# Editing a minibinder against Xenopus NIP7

The binder covered a mixed surface on the 60S ribosome subunit biogenesis protein NIP7 homolog from Xenopus laevis. Strands formed most of the site, with helices and loops supplying the rest, and many lysines lay among its aromatic and other nonpolar side chains.

Target sequence: MRPLTDEETRAMFEKLSKYIGENIKLLVDRPDGTYCFRLHNDRVYYVSEKILKLATNIARDKLVSFGTCFGKFTKTQKFRLHVTALDYLAPYAKYKVWVKPGAEQSFLYGNHVLKSGLGRITENTSQYQGVVVYSMADVPLGFGVAAKSTQECRKLDPMAIVVFHQADVGEYIRHEDTLT

Starting binder, 94 residues: SGNFDPNKLLEYFLKAKSDPEADEISHKNILAAFREGSGIPPGQMDLVEDLLDKRQELADKADSGKLTEDELMRMIEKNAAFFKEVLKDSKIFQ

This is the structural model for those sequences.
């Protein structure tokens, strides 16, 4: 595991900020200690600095089991966010969509969220904004991209798309070995 | 750049399933046409491109036999629905 370069850090933070904004700082400076991002085989792992210090004598390929994969860099150095980061993004999400129980299963099978399945949406969500998708019980289901602004969602046909699906936790369960 | 045609995009996705090299070329052409024709602000285009890149990764798995028929059909339907929704108000759709 190595630190990210400045360019890698900038690319990753720019992507994260589309979902959690300035709350990126809260990922690094947590109440239980400082956390950091480390690169291993093009994958970015979120891990405690305390654990890295304690595990200095462990092989780098085994160190990844102590962190959470946030995503990977492509050959063109673009950062791709993975659903495995969801548990750490959800508490800091600035823009959220809650789906009705009838739409929950549909979203978990990779479908877009329709107006008829929309329960709630955060105020001032812009069109094409990154959103975290929740059940009405506040359980994070995945993330996507707002197809319409908050205001536009109020006047849509029931079959209109309100969120484009990007990733969901059901996808991770079905294809665990292909996500990482 | 070129003229944007929603039917051309659908053809590209359908062809991409049968030829990995054509799929990559079609994906690149779709992204270029989308950037020029969609009206999406450049700062927000990044997340839209992630939607397309994710579907490309699934198409590659389908060619290697790692996707179920249902997963593949959902990918095709989501991409078609996505382009139809994003481009319905585009000047190119005139």
């Amino acid at each position: 595991m190595r630190p990210l370069t400045d360019e890698e850090t900038r690319a990753m933070f720019e992507k994260l900020s589309k979902y959690i904004g300035e709350n990126i700082k809260l990922l690094v400076d947590r109440p239980d200690g400082t956390y950091c991002f480390r690169l291993h085989n093009d994958r970015v792992y979120y891990v405690s600095e305390k654990i890295l210090k304690l595990a200095t004598n462990i092989a780098r390929d085994k160190l990844v089991s102590f962190g959470t994969c946030f995503g990977k860099f492509t050959k063109t150095q673009k950062f791709r966010l993975h659903v495995t980061a969801l548990d750490y993004l959800a508490p800091y999400a600035k823009y959220k969509v809650w789906v009705k129980p009838g739409a929950e299963q549909s979203f978990l099978y990779g479908n877009h969220v329709l107006k008829s399945g929309l329960g709630r949406i955060t105020e001032n969500t812009s069109q094409y904004q990154g959103v975290v998708v929740y059940s009405m019980a506040d359980v994070p289901l995945g993330f996507g991209v707002a197809a319409k602004s908050t205001q536009e969602c109020r006047k849509l046909d029931p079959m209109a798309i309100v969120v484009f699906h990007q990733a969901d936790v059901g996808e991770y369960i079905r294809h665990e070995d292909t996500l990482t | 750049s070129g003229n944007f045609d929603p039917n051309k995009l659908l053809e590209y996705f359908l062809k991409a399933k049968s030829d990995p090299e054509a799929d990559e070329i079609s994906h690149k052409n779709i992204l270029a046409a989308f950037r020029e024709g969609s009206g999406i602000p450049p700062g927000q285009m990044d997340l839209v491109e992630d939607l397309l890149d994710k579907r490309q990764e699934l198409a590659d798995k389908a060619d290697s036999g790692k996707l179920t028929e249902d997963e593949l059909m959902r990918m095709i339907e989501k991409n078609a629905a996505f382009f139809k929704e994003v481009l319905k108000d585009s000047k190119i759709f005139q």

All structures and binding effects described here were predicted, not measured.

The starting binder's third helix made most of the contacts, reaching target residues including Lys15, Lys78, Tyr128 and Gln166, while its fourth helix lay against target Phe164. Edited positions always belong to the binder.

## Design 1: Asp53Trp and Lys54Thr

In the third helix, Asp53 had formed a salt bridge with target Lys78, and Lys54 with target Glu171. Against the starting binder, the variant won on predicted affinity, and both edits were kept. Neither new side chain held a lasting contact, although hydrogen bonds to target His165 and His175 appeared elsewhere. The contacts did not clearly explain the gain.

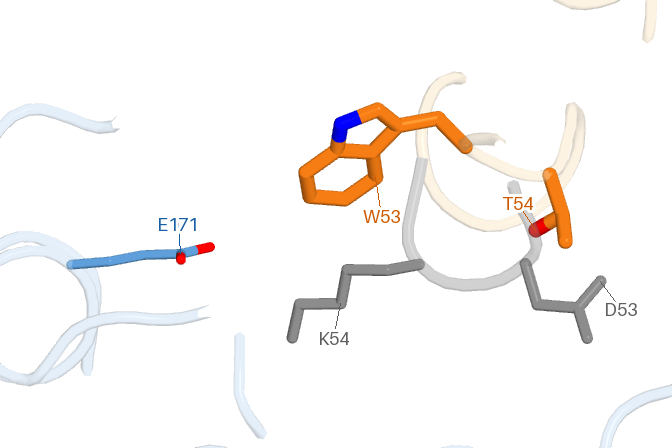
Asp53Trp and Lys54Thr near target Glu171, with the old binder overlaid on the new pose, old side chains gray, new ones orange and target residues blue. In every panel, a dashed line is a polar contact in that particular model; the description keeps to bonds found in a majority of the models.

## Design 2: Val86Thr

Val86, in the fourth helix, had rested against target Phe164. I'd call Val86Thr a predicted winner for binding, and it was carried forward. Threonine, similar in size but more polar, still met Phe164. The pose shifted and brought binder Asp63 against target Thr74, so the benefit may have come from repositioning.

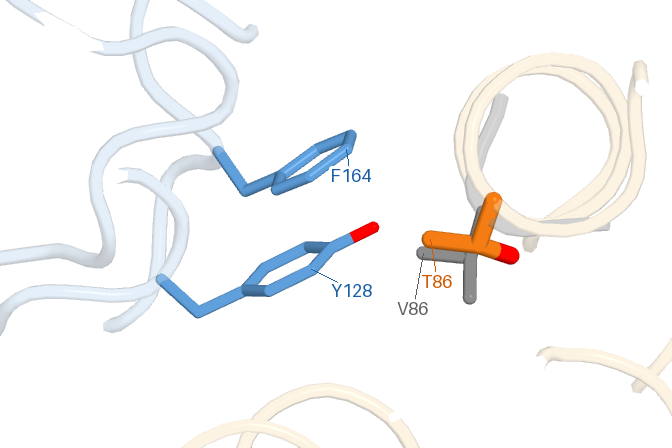
Val86Thr with target Tyr128 and Phe164.

## Design 3: Gln56Met

Gln56 sat in the third helix without consistently touching the target. The predictions suggested that Gln56Met may render the binder far more potent at binding than the best design so far, and it was kept. Methionine made no regular contact either, but binder Leu51 and Thr54 gained hydrogen bonds to target Gln166, and Thr54 to target Arg80. Methionine favors helices and perhaps helped indirectly by settling this one.

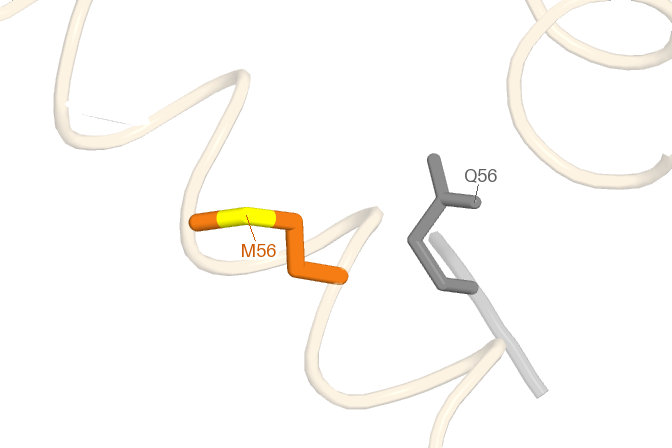
Gln56Met, with the old binder overlaid on the new pose and no target residue near enough to draw.

## Design 4: Asp50Glu and Lys88Glu

Asp50, in the third helix, had paired with target Lys15 and Lys78, while loop residue Lys88 sat near the similarly charged target Lys148. The edits seemed to do nothing for predicted binding and were dropped. Glu50 kept the Lys15 bridge and exchanged Lys78 for target Arg80 and Gln166, while Glu88 found no partner. Gains and losses may have cancelled.

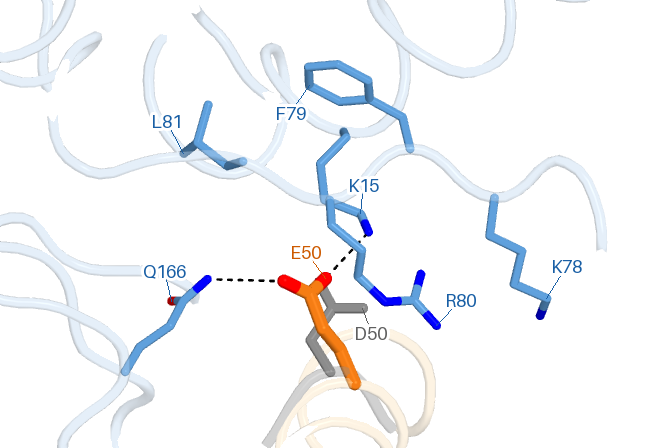
Asp50Glu with target Lys15, Lys78, Arg80 and Gln166.

## Design 5: Gln44Asp and Phe93Leu

Gln44, in the third helix, had hydrogen-bonded to the backbone of target Gln127 and leaned on target Tyr128. Phe93, in the tail, had no regular partner. What the pair did, basically, was leave modelled binding as it was, and neither was kept. Asp44 retained only the Tyr128 contact, suggesting that the hydrogen bond was dispensable.

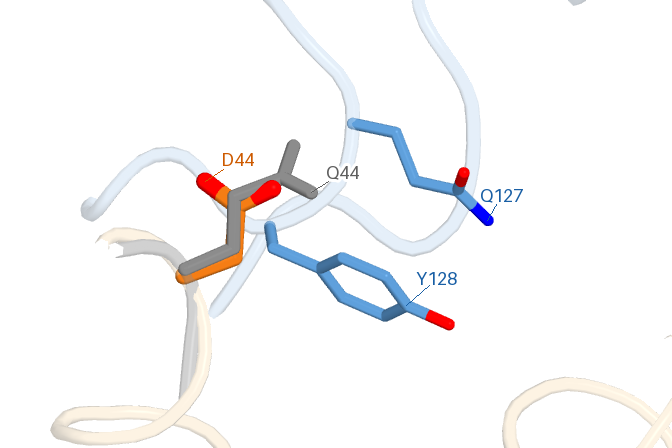
Gln44Asp with target Gln127 and Tyr128.

## Design 6: Ile40Val

Loop residue Ile40 had also lain against target Tyr128. Against the best design so far, the Ile40Val variant tied on computed affinity and was set aside. Valine still reached the ring, now joined by binder Pro41, so a smaller nonpolar side chain apparently sufficed.

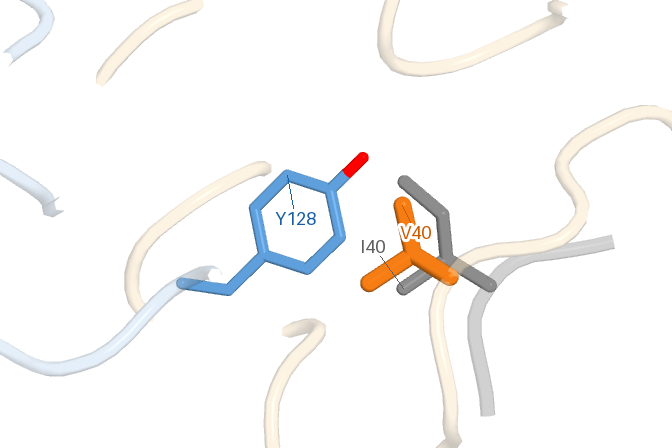
Ile40Val with target Tyr128.

## Design 7: Leu47Ser and Leu51Gly

On the third helix, Leu47 had nestled among target Lys15, Lys18, Tyr19 and Val145, and Leu51 against target Val145, Phe164 and Gln166. I'd call this pair a heavy loser for predicted binding, and it was discarded. Ser47 kept Val145 and hydrogen-bonded to the backbone of target Gly130, while Gly51 only grazed Gln166. Lost hydrophobic packing was the likely cause, perhaps with glycine loosening the helix, but neither edit was tried alone.

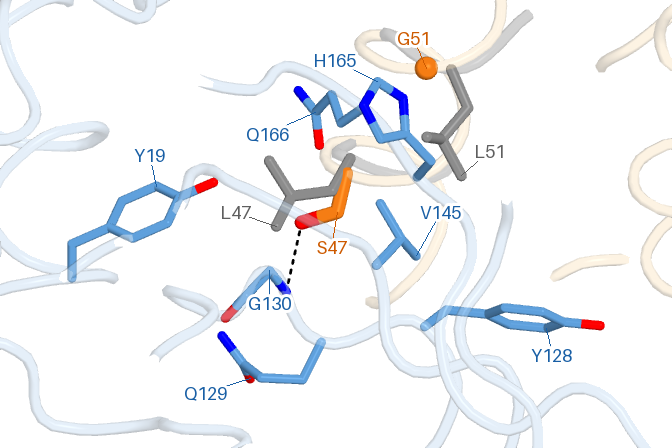
Leu47Ser and Leu51Gly with target Tyr19, Gly130, Val145 and Gln166.

## Design 8: Gly2Asp, Ile30Leu and Leu87Val

Gly2 near the N terminus, Ile30 in the second helix and Leu87 in the fourth had all lacked persistent target contacts. The edits appeared to leave the binder about as potent at binding in the predictions, and none was retained. The replacements also stayed off the target, which probably explained the tie.

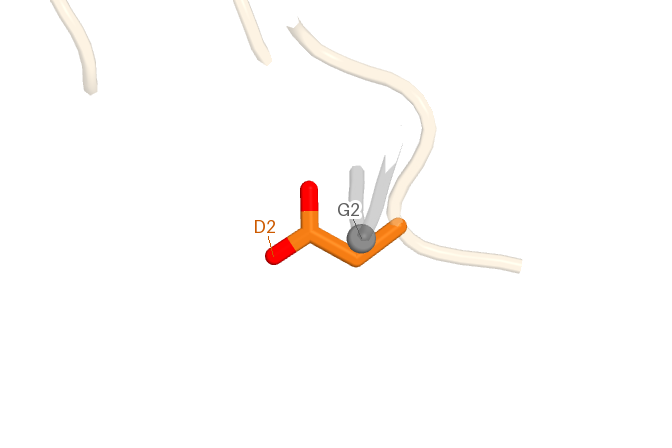
Gly2Asp, with no target residue near enough to draw.

## Design 9: Thr54Lys

Thr54 had hydrogen-bonded to target Arg80 and Gln166. Restoring lysine seemed to make no difference to predicted binding, so threonine stayed. Lys54 bridged to target Glu171 and bonded to the Gln166 backbone, but both this position and binder Glu57 lost hold of Arg80. It was plausibly an even trade.

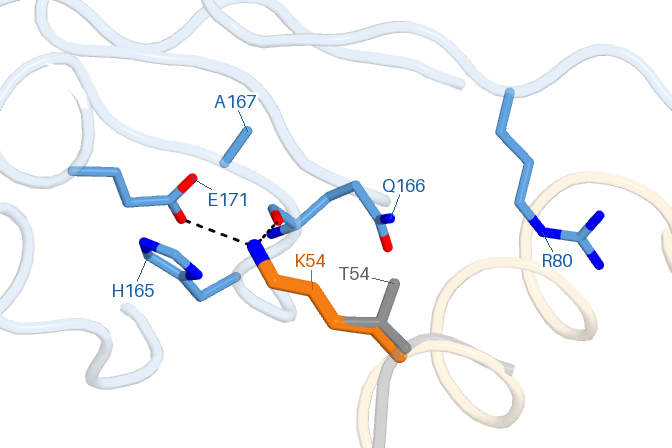
Thr54Lys with target Arg80, Gln166 and Glu171.

## Design 10: Glu85His

Glu85, in the fourth helix, had bridged to target Lys148 and contacted target Gln127 and Phe164. What Glu85His did, basically, was leave expected binding unchanged, and it was not adopted. Histidine touched the same residues and added target Tyr128 and Ala147, possibly making up for the salt bridge.

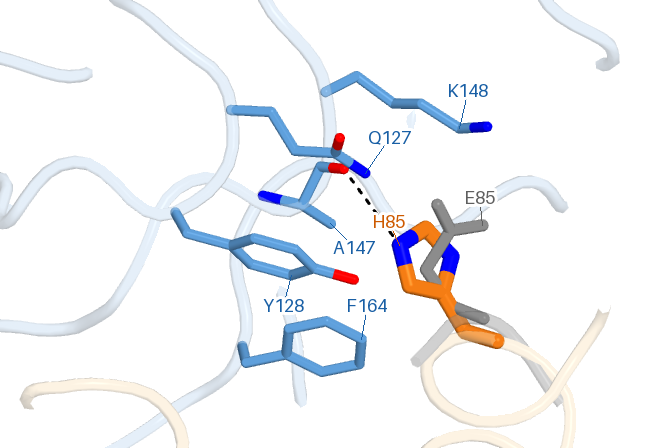
Glu85His with target Gln127, Tyr128, Ala147, Lys148 and Phe164.

## Design 11: Thr54Glu

This edit put an acid in place of the threonine bonded to target Arg80 and Gln166. Against the best design so far, the variant lost slightly on predicted affinity and was dropped. Glu54 merely brushed those residues, and binder Leu51 lost its backbone hydrogen bond to Gln166. Unlike threonine or lysine, glutamate may have been repelled by target Glu171.

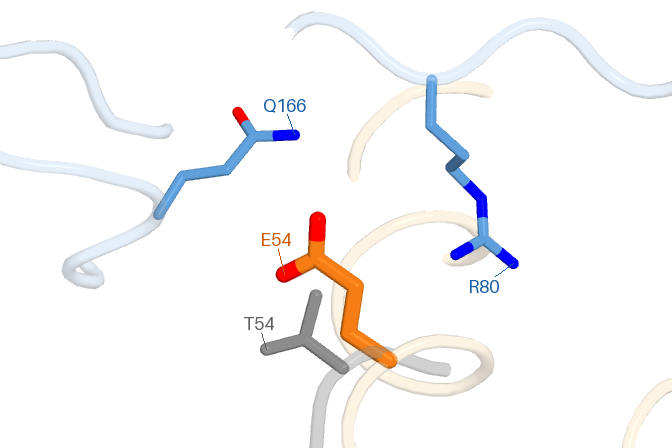
Thr54Glu with target Arg80 and Gln166.

## Design 12: Asp50Trp

Asp50 had held salt bridges to target Lys15 and Lys78. I'd call Asp50Trp a loser for modelled binding, and aspartate stayed. Tryptophan spread across target Lys15, Tyr19, Arg80, Leu81, Phe143 and Gln166, but the bridges vanished, as did the one from binder Asp46 to Lys78. Since glutamate had been tolerated in design 4, charge probably mattered more here than added bulk.

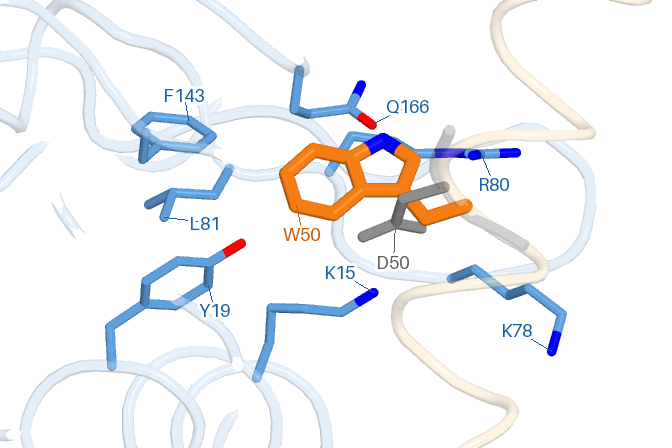
Asp50Trp with target Lys15, Tyr19, Lys78, Arg80 and Phe143.

## Design 13: Ile40Arg, Gln44Leu and Glu85Val

Ile40 and Gln44 had both touched target Tyr128, Gln44 and Glu85 had bonded to target Gln127, and Glu85 also met target Lys148 and Phe164. The predictions suggested that these edits may render the binder far less potent at binding, and they were rejected. The binder could not be placed reliably, so no contacts could explain the loss or single out an edit.

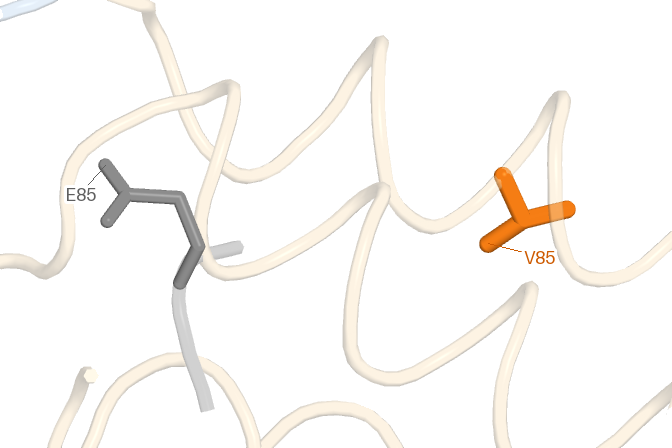
Glu85Val, with the old binder overlaid on the new pose and no target residue near enough to draw.

## Design 14: Glu57Gln

Glu57, in the third helix, had formed a salt bridge with target Arg80. Glu57Gln seemed to do nothing to computed binding and was left out. Glutamine found no lasting partner, suggesting that this bridge contributed little.

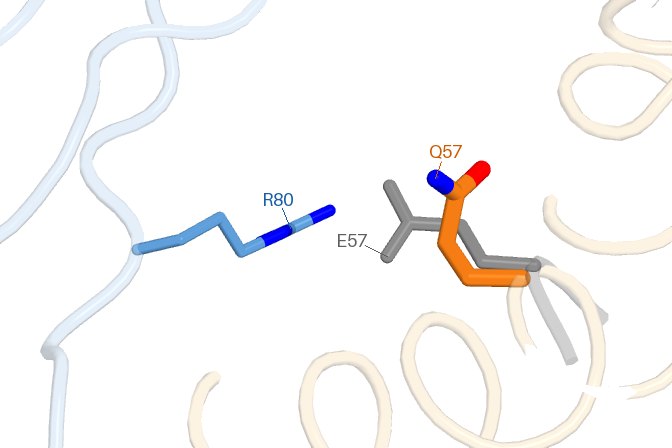
Glu57Gln with target Arg80.

## Design 15: Gln44Leu

Gln44, which met target Tyr128 and the backbone of target Gln127, was now edited alone. Basically, Gln44Leu left predicted binding where it was, and glutamine stayed. Like aspartate, leucine kept Tyr128 without the hydrogen bond. The loss in design 13 therefore probably involved Ile40Arg, Glu85Val or the combination of edits.

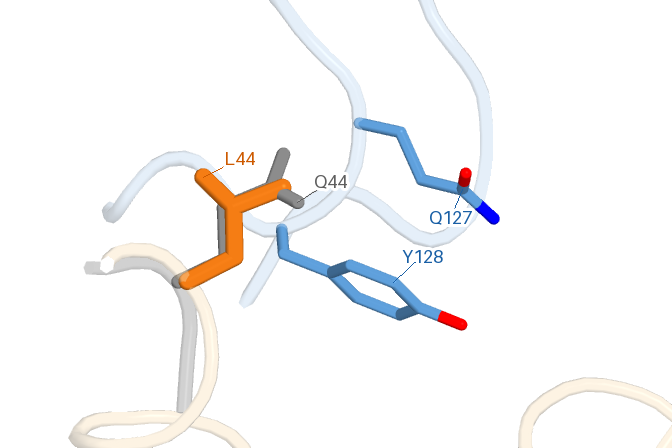
Gln44Leu with target Gln127 and Tyr128.

## Design 16: Glu11Asp, Trp53Asp and Thr54Lys

Glu11, in the first helix, had no regular target partner. Trp53 by now rested on target Arg80, and Thr54 bonded to target Arg80 and Gln166. Against the best design so far, the variant won slightly on predicted affinity, and all three edits were kept.

Asp53 bridged to Arg80 and hydrogen-bonded to target Thr74 and Thr76, Lys54 regained target Glu171, and Asp11 stayed off the target. Charge pairing may have helped, although Thr54Lys alone had tied. These edits reversed design 1, which suggests that the preferences at 53 and 54 depended on the rest of the binder.

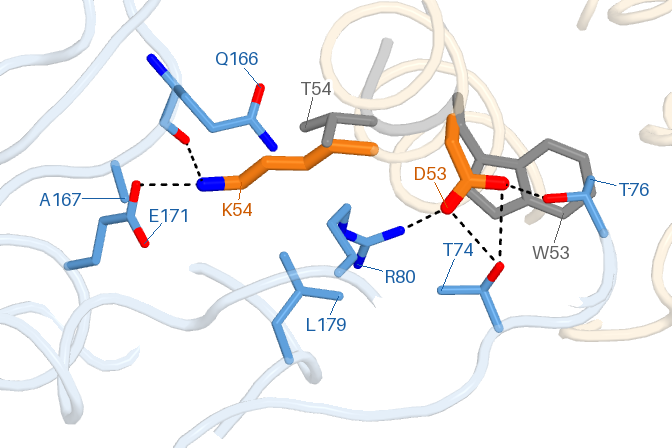
Trp53Asp and Thr54Lys with target Thr74, Thr76, Arg80, Gln166 and Glu171.

## Design 17: Lys28Phe

Lys28, in the second helix, had lain against target Thr76. I'd call Lys28Phe a predicted loser for binding, and it was dropped. Phenylalanine scarcely reached Thr76, and binder Leu31 lost that contact too. A rigid ring may have fitted this polar loop less well than flexible lysine.

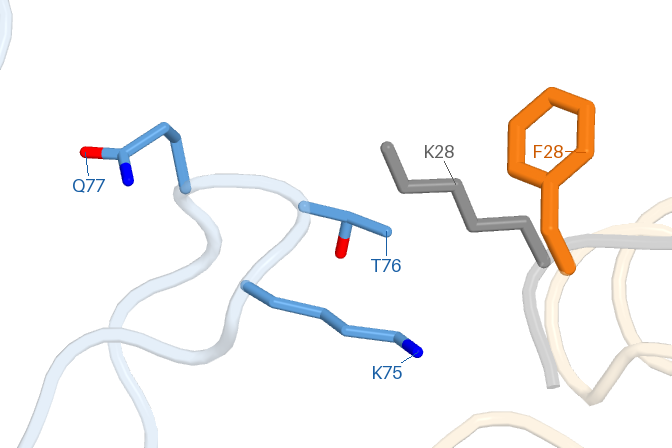
Lys28Phe with target Lys75, Thr76 and Gln77.

## Design 18: Glu85Gln

Glu85 had paired with target Lys148 and touched target Phe164. Glu85Gln appeared to leave the modelled binder as potent at binding as the best design so far, and it was not kept. Glutamine lay against target Ile161 and Phe164. As with histidine, packing apparently could stand in for the salt bridge.

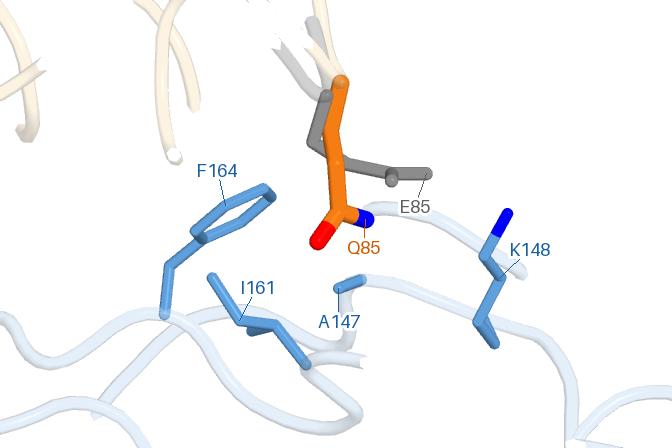
Glu85Gln with target Lys148, Ile161 and Phe164.

## Design 19: Asp46Tyr

Asp46, in the third helix, had bridged target Lys15 and Lys78 and touched target Lys18. Asp46Tyr seemed to hurt predicted binding badly and was rejected. Tyrosine kept Lys18 and hydrogen-bonded to target Glu14, but the bridges disappeared and binder Leu47 lost Lys15. This lysine cluster probably favored a compact acid.

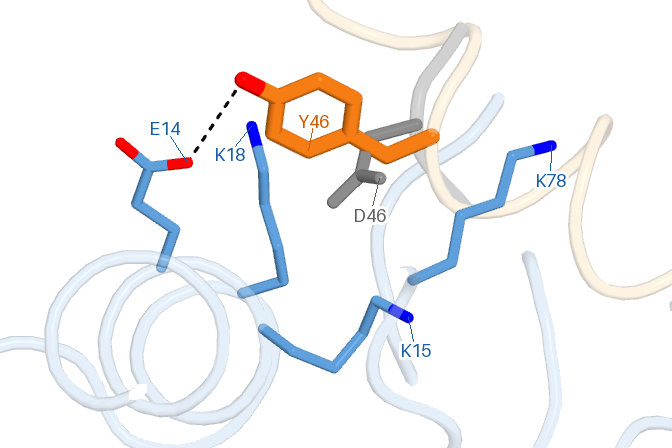
Asp46Tyr with target Glu14, Lys15, Lys18 and Lys78.

## The resulting binder

Design 16 was the overall best, with far better predicted binding than the start and a confidently modelled interface. Its net edits were Glu11Asp, Gln56Met and Val86Thr.

Final sequence: SGNFDPNKLLDYFLKAKSDPEADEISHKNILAAFREGSGIPPGQMDLVEDLLDKRMELADKADSGKLTEDELMRMIEKNAAFFKETLKDSKIFQ

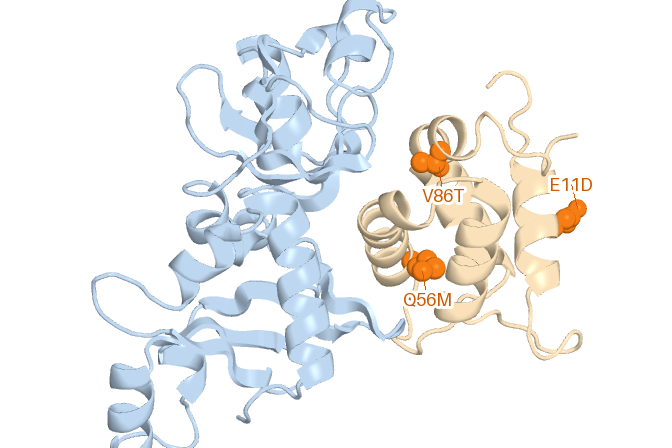
The whole final complex, with the target pale blue, the binder pale orange and side chains differing from the start as orange spheres.

## What this target wants from a binder

The predictions favored a third helix that combined acids with hydrophobic packing. Binder Asp46 and an acid at 50 faced target Lys15 and Lys78, while binder Leu47 and Leu51 covered target Tyr19, Val145 and Phe164. They also favored binder Met56, despite its lack of direct contact, and binder Thr86 beside target Phe164. The preference for binder Asp53 and Lys54 was at most slight and depended on context.

There was more freedom elsewhere in the binder: position 40 accepted valine, 44 aspartate or leucine, 57 glutamine, and 85 histidine or glutamine. The predictions argued against the aromatic replacements at 28, 46 and 50, shrinking both leucines together, combining Ile40Arg with Gln44Leu and Glu85Val, and, mildly, glutamate at 54.